# Designing a minibinder for a bacterial transferase hexapeptide repeat protein

Target sequence: MEDIIRQVYAQWRVAKEQARQECDSRSLPNMAEKYRMCDMFKGTEDLQSLIRLFTSPQGMEFCIKHRFPNIATFRLFKPFNPEKYGVYIDAGIITLRNPGKAVLIGRTNATINCDTLERHEIFLLHGAKAFINASGWAVVSVKGSTGCQQIRNVSGNAVIL

Starting binder: NEKEKLKRMYDILLEFLREEEEIYDDDDFFFGFDDDYDGYNYKEYKKKIKPYLKPIRELIKKQ

Predicted starting complex, target first:
């Protein structure tokens, strides 16, 4: 686990430097400095904290814009039972009921049923697919990268954002 | 009761909106939400949330 986190941190450092260089090539020095100074990933996180980072708004945008974490990086975590933390990496066809947070990655095709009056967060990365059914009083937020597919079915008083 | 459920839904929607707003106010999150970039998640996310806020608020006020 620690060795994998250190490896992922090294990959982040490379991706961050590439983002800084792209800003320089576009003559965006204020953005280049923001990337140079960014320390959102410390390298000391445990698995749960790293999942929180990668599924945060900042982490999701970094993933979409700078391809970090890519699918190969996420696959490093597959042997460590990421589904315990709501992360589904190349999980095939699955069904989820009332997840608080679900991160669907790669070759994952999920049917997600949300019917409780709670916040339900769904993240789609690297080509994942979701059929999302919201009913009752559920409040569902769905965020996905380009190339992911989602189908939404809303009934009752539920909301899908 | 229905009013209590509507208030809880409204609170969850505001929570989502507030989280995006905090990101814009925090220097550590600025690179992904720079005002010079198109497709800011906050602006798009606000557009997704806003249509629900007014109808729910009106239902709460009625009873």
């Amino acid at each position: 686990m620690e060795d994998i986190i250190r490896q992922v941190y090294a990959q982040w450092r490379v991706a961050k430097e590439q983002a800084r260089q792209e800003c320089d090539s576009r003559s965006l020095p204020n953005m280049a400095e923001k990337y140079r100074m960014c320390d959102m990933f410390k390298g000391t996180e445990d698995l749960q904290s790293l999942i929180r980072l990668f599924t945060s708004p900042q982490g999701m945008e970094f993933c979409i814009k700078h391809r970090f974490p890519n699918i190969a990086t996420f696959r490093l975590f597959k042997p460590f039972n990421p589904e315990k933390y709501g992360v589904y990496i190349d999980a095939g066809i699955i069904t989820l009921r009332n997840p608080g947070k679900a991160v669907l990655i790669g070759r994952t095709n999920a049917t997600i049923n949300c019917d409780t009056l709670e916040r339900h967060e769904i993240f789609l990365l690297h080509g994942a697919k979701a059929f999302i059914n919201a009913s009752g009083w559920a409040v569902v937020s769905v965020k996905g990268s380009t190339g992911c597919q989602q189908i939404r079915n809303v009934s009752g008083n539920a909301v899908i954002l | 009761n229905e009013k209590e459920k509507l208030k809880r839904m409204y609170d969850i929607l505001l929570e989502f909106l507030r989280e995006e707003e905090e990101i814009y106010d925090d220097d550590d999150f600025f690179f992904g939400f720079d005002d010079d970039y198109d497709g800011y998640n906050y602006k798009e996310y606000k557009k997704k949330i806003k249509p629900y806020l007014k109808p729910i608020r009106e239902l709460i006020k009625k009873q």

All structures and binding outcomes described here were computed, and none was measured.

## I12V/E15P/F16Y

The first candidate altered the binder's first helix. Ile12 lay against the target's Glu118, Arg119 and Val139, Glu15 formed a salt bridge with Arg119, and Phe16 covered a strand surface including Val139 and Leu161.

This variant was predicted to lose much of its affinity. No reliable pose emerged. Proline interrupts a helix's hydrogen bonding, making it a likely culprit, though not a proven one.

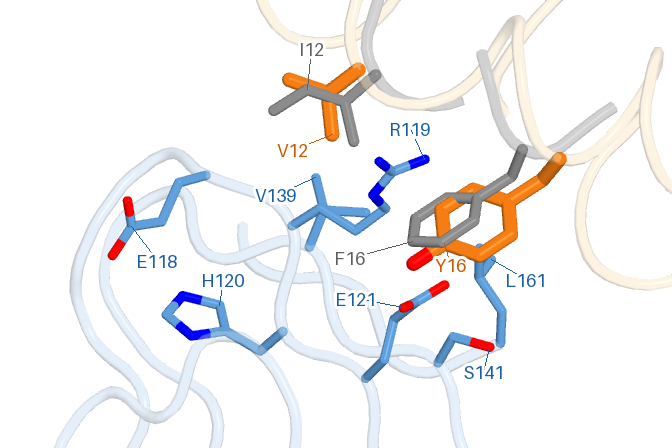
F16Y and I12V near the target's Arg119, Val139 and Leu161, with old side chains gray, new ones orange and target residues blue. Each close-up shows one of several predicted models, with close polar atoms joined by dashes; the text follows the consensus of the predictions, so the two can differ.

## M9W/F29Y/Y52H

The binder's Met9 touched the target's Leu117, Trp137 and Val139, Phe29 touched Gln58, and Tyr52 rested on Val159 and Leu161.

These replacements weakened predicted affinity. Trp9 and Tyr29 reached additional residues, but His52 let go of the target's Leu161 and Glu2 left Trp137. Poorer cover of hydrophobic surface may have outweighed the gains.

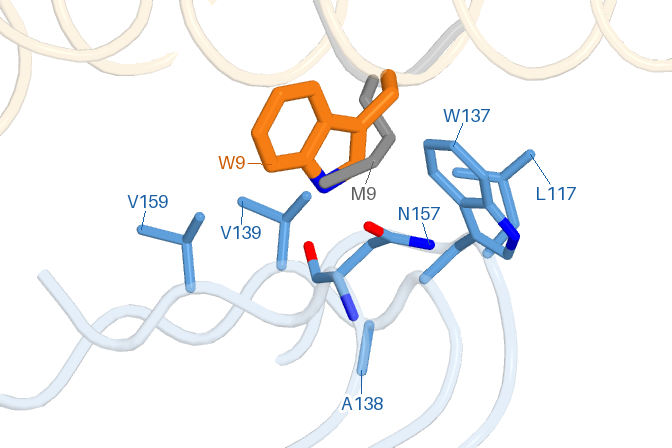
M9W beside the target's Leu117, Trp137 and Val139.

## E2I/I23L/F31Y

On the first helix, Glu2 met the target's Trp137 and Ile23 met Pro57. Phe31, in the binder's loop, grazed Met31 and Lys65.

Modelled binding improved, and this became the working design. The new side chains added no contacts, though elsewhere Met9 reached the target's Val159 and Phe33 reached His66. Leucine suits helices better than isoleucine, which may have helped.

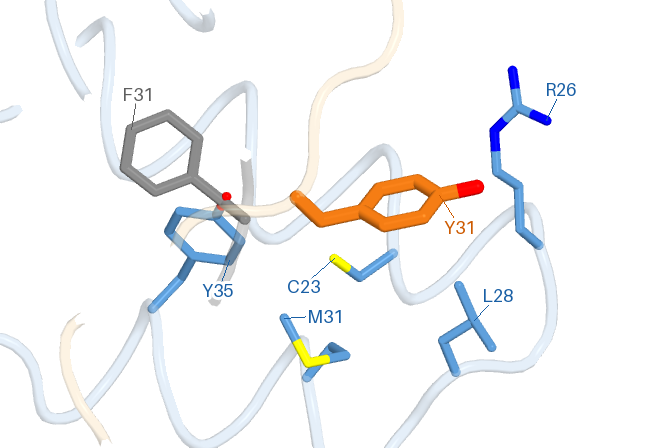
F31Y near the target's Leu28 and Met31, with the old binder laid onto the new pose.

## K5W/F29H/Y31H

The binder's Lys5 lay along the target's Leu117 and Trp137. Phe29 now touched the target's Met31, which Tyr31 also brushed.

The variant lost predicted affinity. Trp5 found no new partners, His29 made only faint contact and His31 nothing steady. Smaller, more polar rings probably suited the methionine less well.

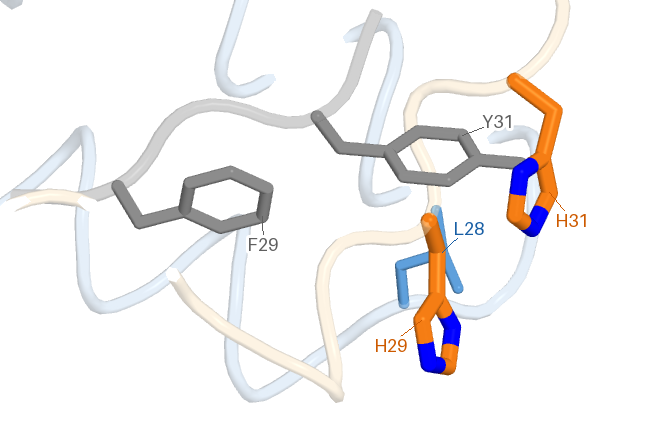
F29H and Y31H with the target's Leu28, the old binder laid onto the new pose.

## F29L/Y40F/Y42P

In the loop, Phe29 touched the target's Met31 and Tyr40 touched Ile64 and Lys143. Tyr42, early in the second helix, leaned on Lys65.

This set raised computed affinity and was carried forward. Leu29 made light contacts and Pro42 no steady ones, while Phe40 additionally reached the target's Met60, Phe123, Gly144 and Ser145. Shedding the hydroxyl may have let the ring settle into greasier surroundings.

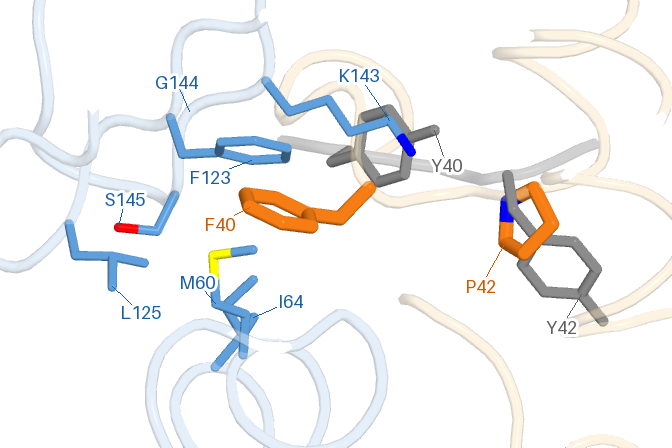
Y40F and Y42P with the target's Met60, Ile64, Phe123 and Lys143.

## R8K/E20F/E21I

Along the first helix, Arg8 paired with the target's Glu118 and Glu20 with Lys143. Glu21 had no steady partner.

Predicted binding worsened sharply. Lys8 hydrogen-bonded to the backbone of the target's Leu117, but both salt bridges vanished. Phe20 and Ile21 found no lasting contact, so the candidate seemingly traded charge pairs for exposed hydrophobic groups.

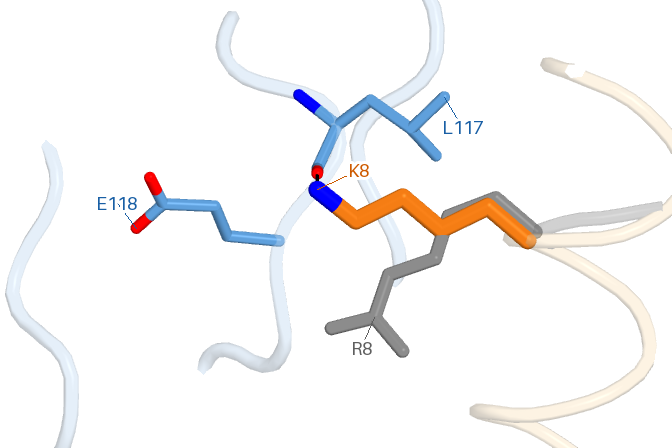
R8K beside the target's Leu117 and Glu118.

## L13K/L29M/D38E

The binder's Leu13 sat on the target's Val139 and Leu161, Leu29 skimmed Tyr35 and its neighbors, and Asp38 shared a backbone hydrogen bond with Gly144.

The variant suffered a large loss of predicted affinity, and could not be placed with confidence. Burying Lys13's charge against hydrophobic side chains is a plausible cause.

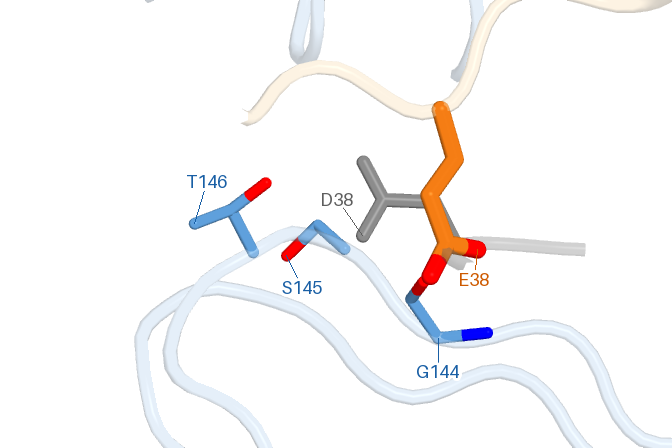
D38E near the target's Gly144, Ser145 and Thr146, with the variant laid onto the earlier pose.

## D28G/Y37D/K48S

In the loop, Asp28 brushed the target's Met31 and Lys34, and Tyr37 had no stable contact. Lys48, on the second helix, sat near the target's similarly charged Arg152.

The replacements strengthened predicted affinity and entered the working design. Each new residue touched the target only lightly, while Leu23 gained the target's Gln58 and Glu61. Ser48 removed a likely repulsion, and Gly28 may have let the loop rearrange.

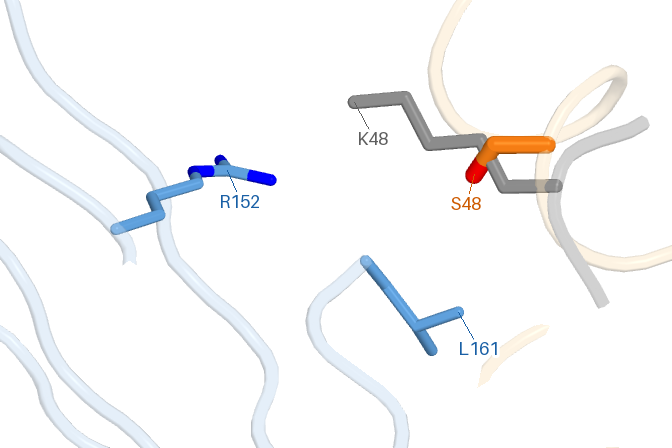
K48S near the target's Arg152 and Leu161.

## F16D/D35S/F40Y

The binder's Phe16 spanned the target's strands from Arg119 to Leu161, Asp35 paired with Arg26, and Phe40 touched Glu61, Ile64 and Lys143.

Computed binding fell steeply. Asp16 bridged to the target's Arg119 but abandoned Val139 and Leu161 and sat near the negative Glu121. Ser35 lost Arg26, and Tyr40 kept only Lys143. A salt bridge apparently made a poor substitute for broad aromatic packing.

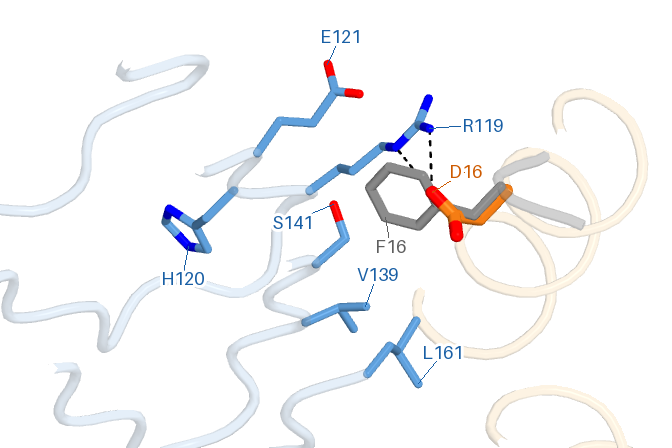
F16D among the target's Arg119, Glu121, Val139 and Leu161.

## M9N/E20Y/S48E

The binder's Met9 rested on the target's Trp137 and Val139, Glu20 paired with Lys143 while lying near Glu61, and Ser48 grazed Leu161.

This variant was expected to bind far more weakly. Glu48 gained a salt bridge to the target's Arg152, but Tyr20 swapped Lys143 for Pro57. Asn9, short and polar, only skimmed its hydrophobic patch, probably adding to the loss.

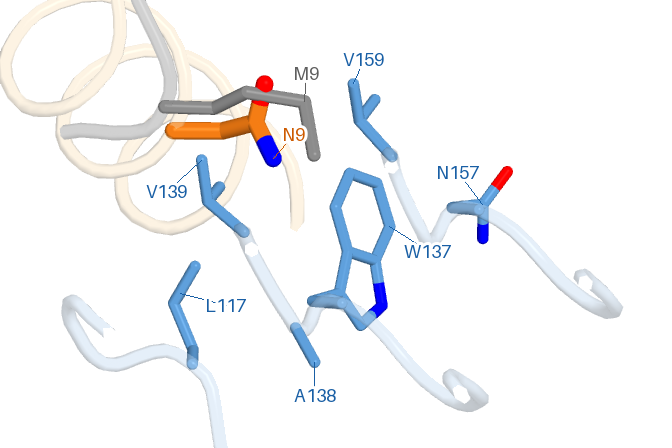
M9N near the target's Leu117, Trp137 and Val139.

## R8E/L29R/F33L

The binder's Arg8 touched the target's Leu117, and Leu29 touched Tyr35 and Gln58. Phe33 nestled among Glu22, Cys23, Arg26, Tyr35 and His66.

The combination lowered modelled affinity. Glu8 kept its contact, and Arg29 exchanged its partners for a salt bridge with the target's Glu61. Leu33 held only Lys65, suggesting that this site wanted a larger ring.

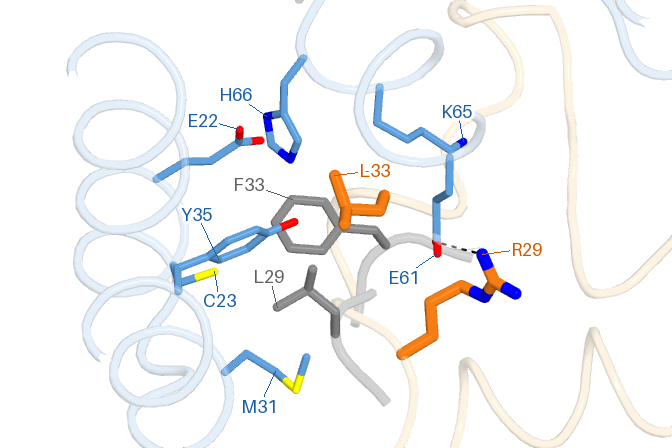
F33L and L29R with the target's Cys23, Tyr35, Glu61 and His66.

## M9F/E15S/F40Y

The binder's Met9 touched the target's Trp137 and Val139, Glu15 paired with Arg119, and Phe40 lay against Glu61, Ile64 and Lys143.

Predicted binding declined. Phe9 reached more hydrophobic surface and Tyr40 added hydrogen bonds, but Ser15 reduced its salt bridge to a hydrogen bond. That may have mattered, as may Leu29 and Phe30 leaving the target's Gln58.

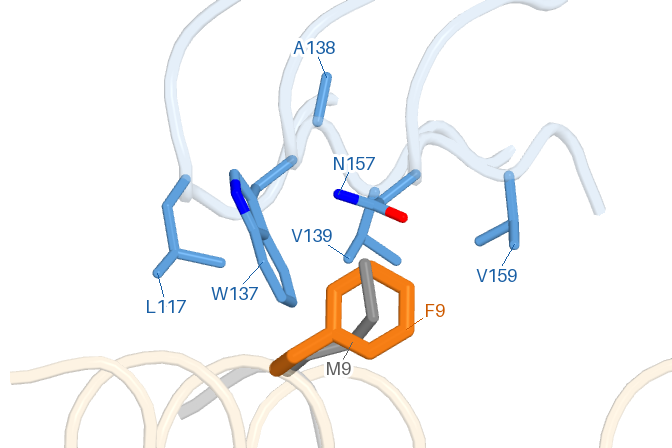
M9F beside the target's Leu117, Trp137, Val139 and Val159.

## E20D/D37R/F40I

The binder's Glu20 bridged to the target's Lys143, Asp37 brushed Thr146, and Phe40 reached across Glu61, Ile64 and Lys143.

The variant's computed affinity dropped heavily. Asp20 seemed too short to keep the bridge, Arg37 brought positive charge near the target's Arg26, and Ile40 retained only Ile64. Each could have contributed.

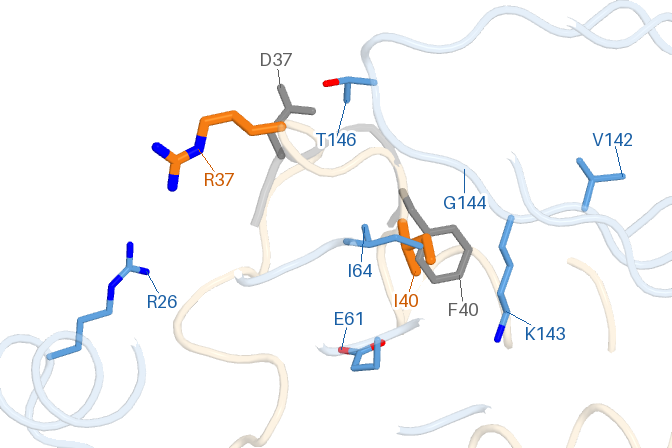
F40I and D37R with the target's Arg26, Ile64 and Lys143.

## K5A/D38A/F40Y

The binder's Lys5 touched the target's Leu117 and Trp137. Asp38 paired with Lys65 and made backbone hydrogen bonds with Thr146, while Phe40 sat by Ile64 and Lys143.

These replacements reduced predicted affinity. Ala5 lost the target's Leu117, and Ala38 kept the backbone bonds without the salt bridge. Tyr40's new hydrogen bond to Lys143 apparently did not compensate.

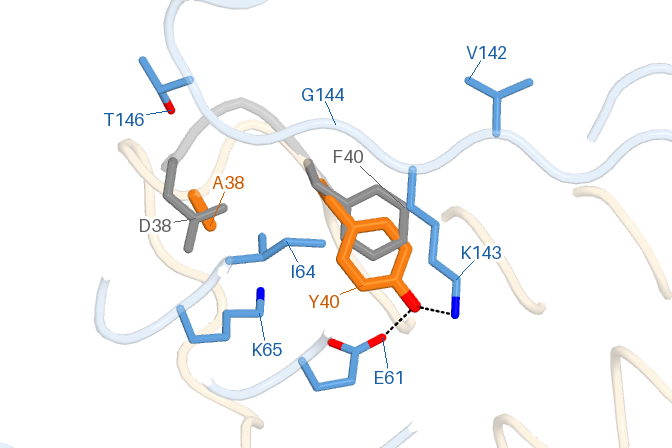
F40Y and D38A near the target's Ile64, Lys65, Lys143 and Thr146.

## R8E/M9A/L29R

The binder's Arg8 lay on the target's Leu117, Met9 on Trp137 and Val139, and Leu29 on Tyr35 and Gln58.

Modelled binding became much worse. Glu8 stayed on the target's Leu117 and Arg29 again paired with Glu61, while Ala9 lost Trp137. The same Glu8 and Arg29 had cost less alongside F33L, hinting that stripping position 9 was especially expensive.

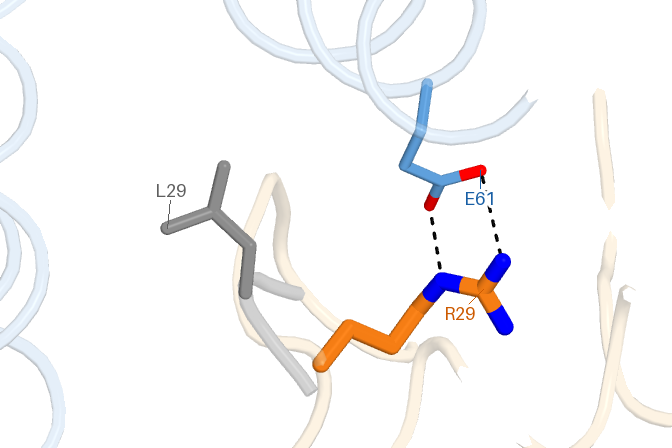
L29R with the target's Glu61, the old binder laid onto the new pose.

## E20I/L23M/F40Y

The binder's Glu20 paired with the target's Lys143, Leu23 touched Pro57, Gln58 and Glu61, and Phe40 touched Glu61, Ile64 and Lys143.

The variant gave up predicted affinity. Met23 kept the same partners and Tyr40 added hydrogen bonds, but Ile20 could not form the salt bridge. Its loss, along with loosened contacts at Leu29 and Phe30, was a likely explanation.

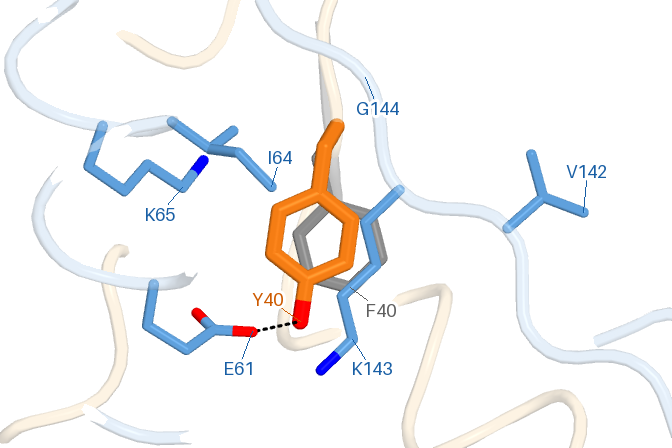
F40Y among the target's Glu61, Ile64, Lys65 and Lys143.

## E20K/F30Y/D38E

The binder's Glu20 and Asp38 paired with the target's Lys143 and Lys65, respectively. Phe30 lay against Gln58, Glu61, Phe62, Lys65 and His66.

This set greatly weakened computed affinity. Lys20 switched to the target's Glu61, Tyr30 kept only Glu61, and Glu38 merely grazed Lys65. Even conservative replacements seemed to unseat the loop.

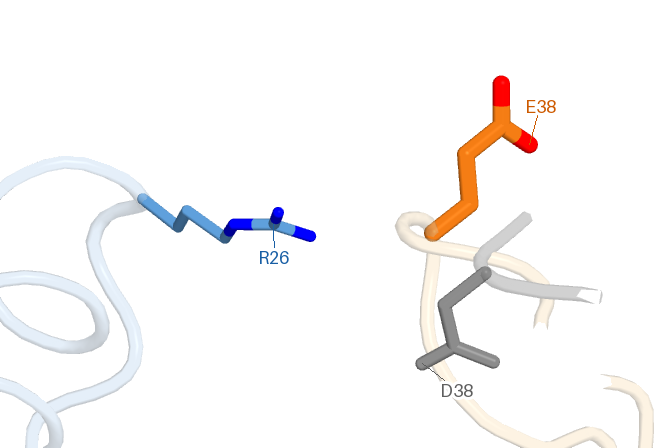
D38E with the target's Arg26, the old binder laid onto the new pose.

## M9V/D36E/Y52A

The binder's Met9 touched the target's Trp137 and Val139, Asp36 paired with Arg26, and Tyr52 covered Val159 and Leu161.

Predicted binding worsened. Val9 traded the target's Trp137 for Leu117, while Glu36 and Ala52 made no lasting contact. Alanine was presumably too small, and keeping the negative charge did not preserve the salt bridge.

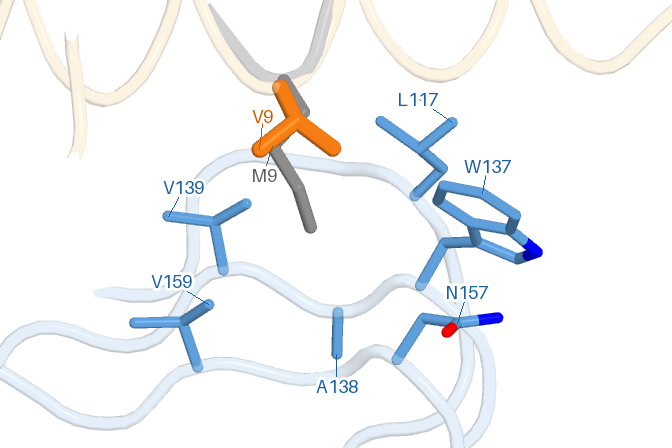
M9V near the target's Leu117, Trp137 and Val139.

## E19W/F30N/D38L

The binder's Glu19 paired with the target's Arg119, Phe30 lay against the helix bearing Phe62, and Asp38 held Lys65 and Thr146.

The variant was predicted to bind much more weakly. Trp19 moved to the target's Pro57 and Gln58, Asn30 found no steady partner, and Leu38 touched Ile64 and Lys65 without the polar bonds. Losing aromatic packing and salt bridges together probably explained the drop.

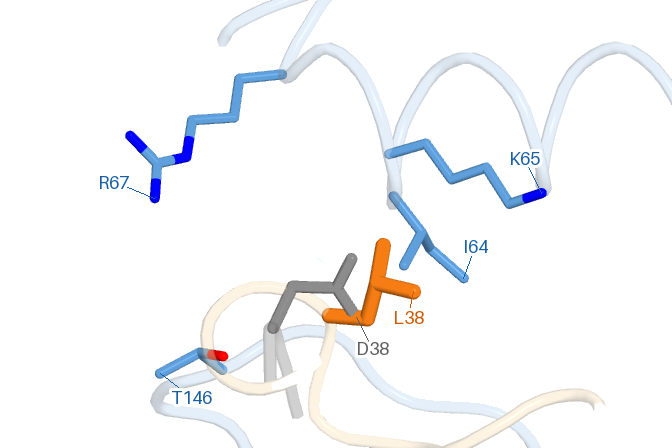
D38L beside the target's Ile64, Lys65 and Thr146.

## What the predictions favor for this target

The best design combined E2I/I23L/F31Y, F29L/Y40F/Y42P and D28G/Y37D/K48S. It was predicted to bind far better than the starting binder, with a confidently modelled interface.

Final binder: NIKEKLKRMYDILLEFLREEEELYDDDGLFYGFDDDDDGFNPKEYKKSIKPYLKPIRELIKKQ

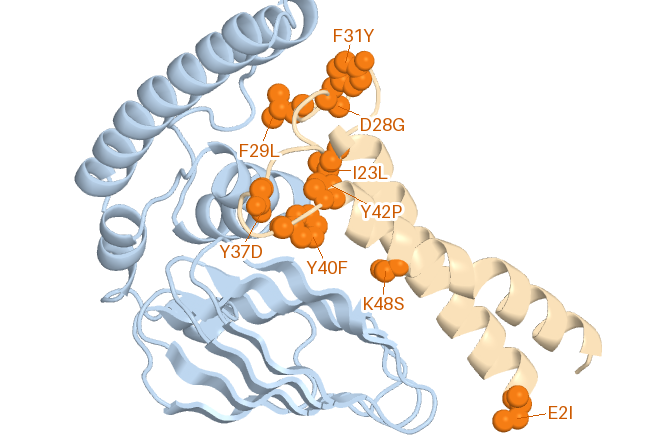
The final complex, with the target pale blue, the binder pale orange and side chains that differ from the start as orange spheres.

Replacements always came in groups, so preferences at single positions are inferences. The predictions favor hydrophobic cover for the target's Leu117, Trp137, Val139, Val159 and Leu161, supplied by the binder's Met9, Ile12, Leu13, Phe16, Tyr45, Ile49 and Tyr52. Against the target's helices, they favor leucine at binder positions 23 and 29 and phenylalanine at 30, 33 and 40.

They also favor acids facing the target's positive residues: the binder's Glu15 and Glu19 for Arg119, Glu20 for Lys143, Asp35 and Asp36 for Arg26, and Asp38 for Lys65. Length seems to matter, since every candidate that swapped aspartate and glutamate at these positions fared worse.

The predictions argue against proline within the first helix, small or charged residues on its hydrophobic face, and positive charge near the target's Arg26 or Arg152. Extra contacts alone were no guarantee: candidates with larger rings at binder position 9, or with tyrosine restored at 40, all lost predicted affinity.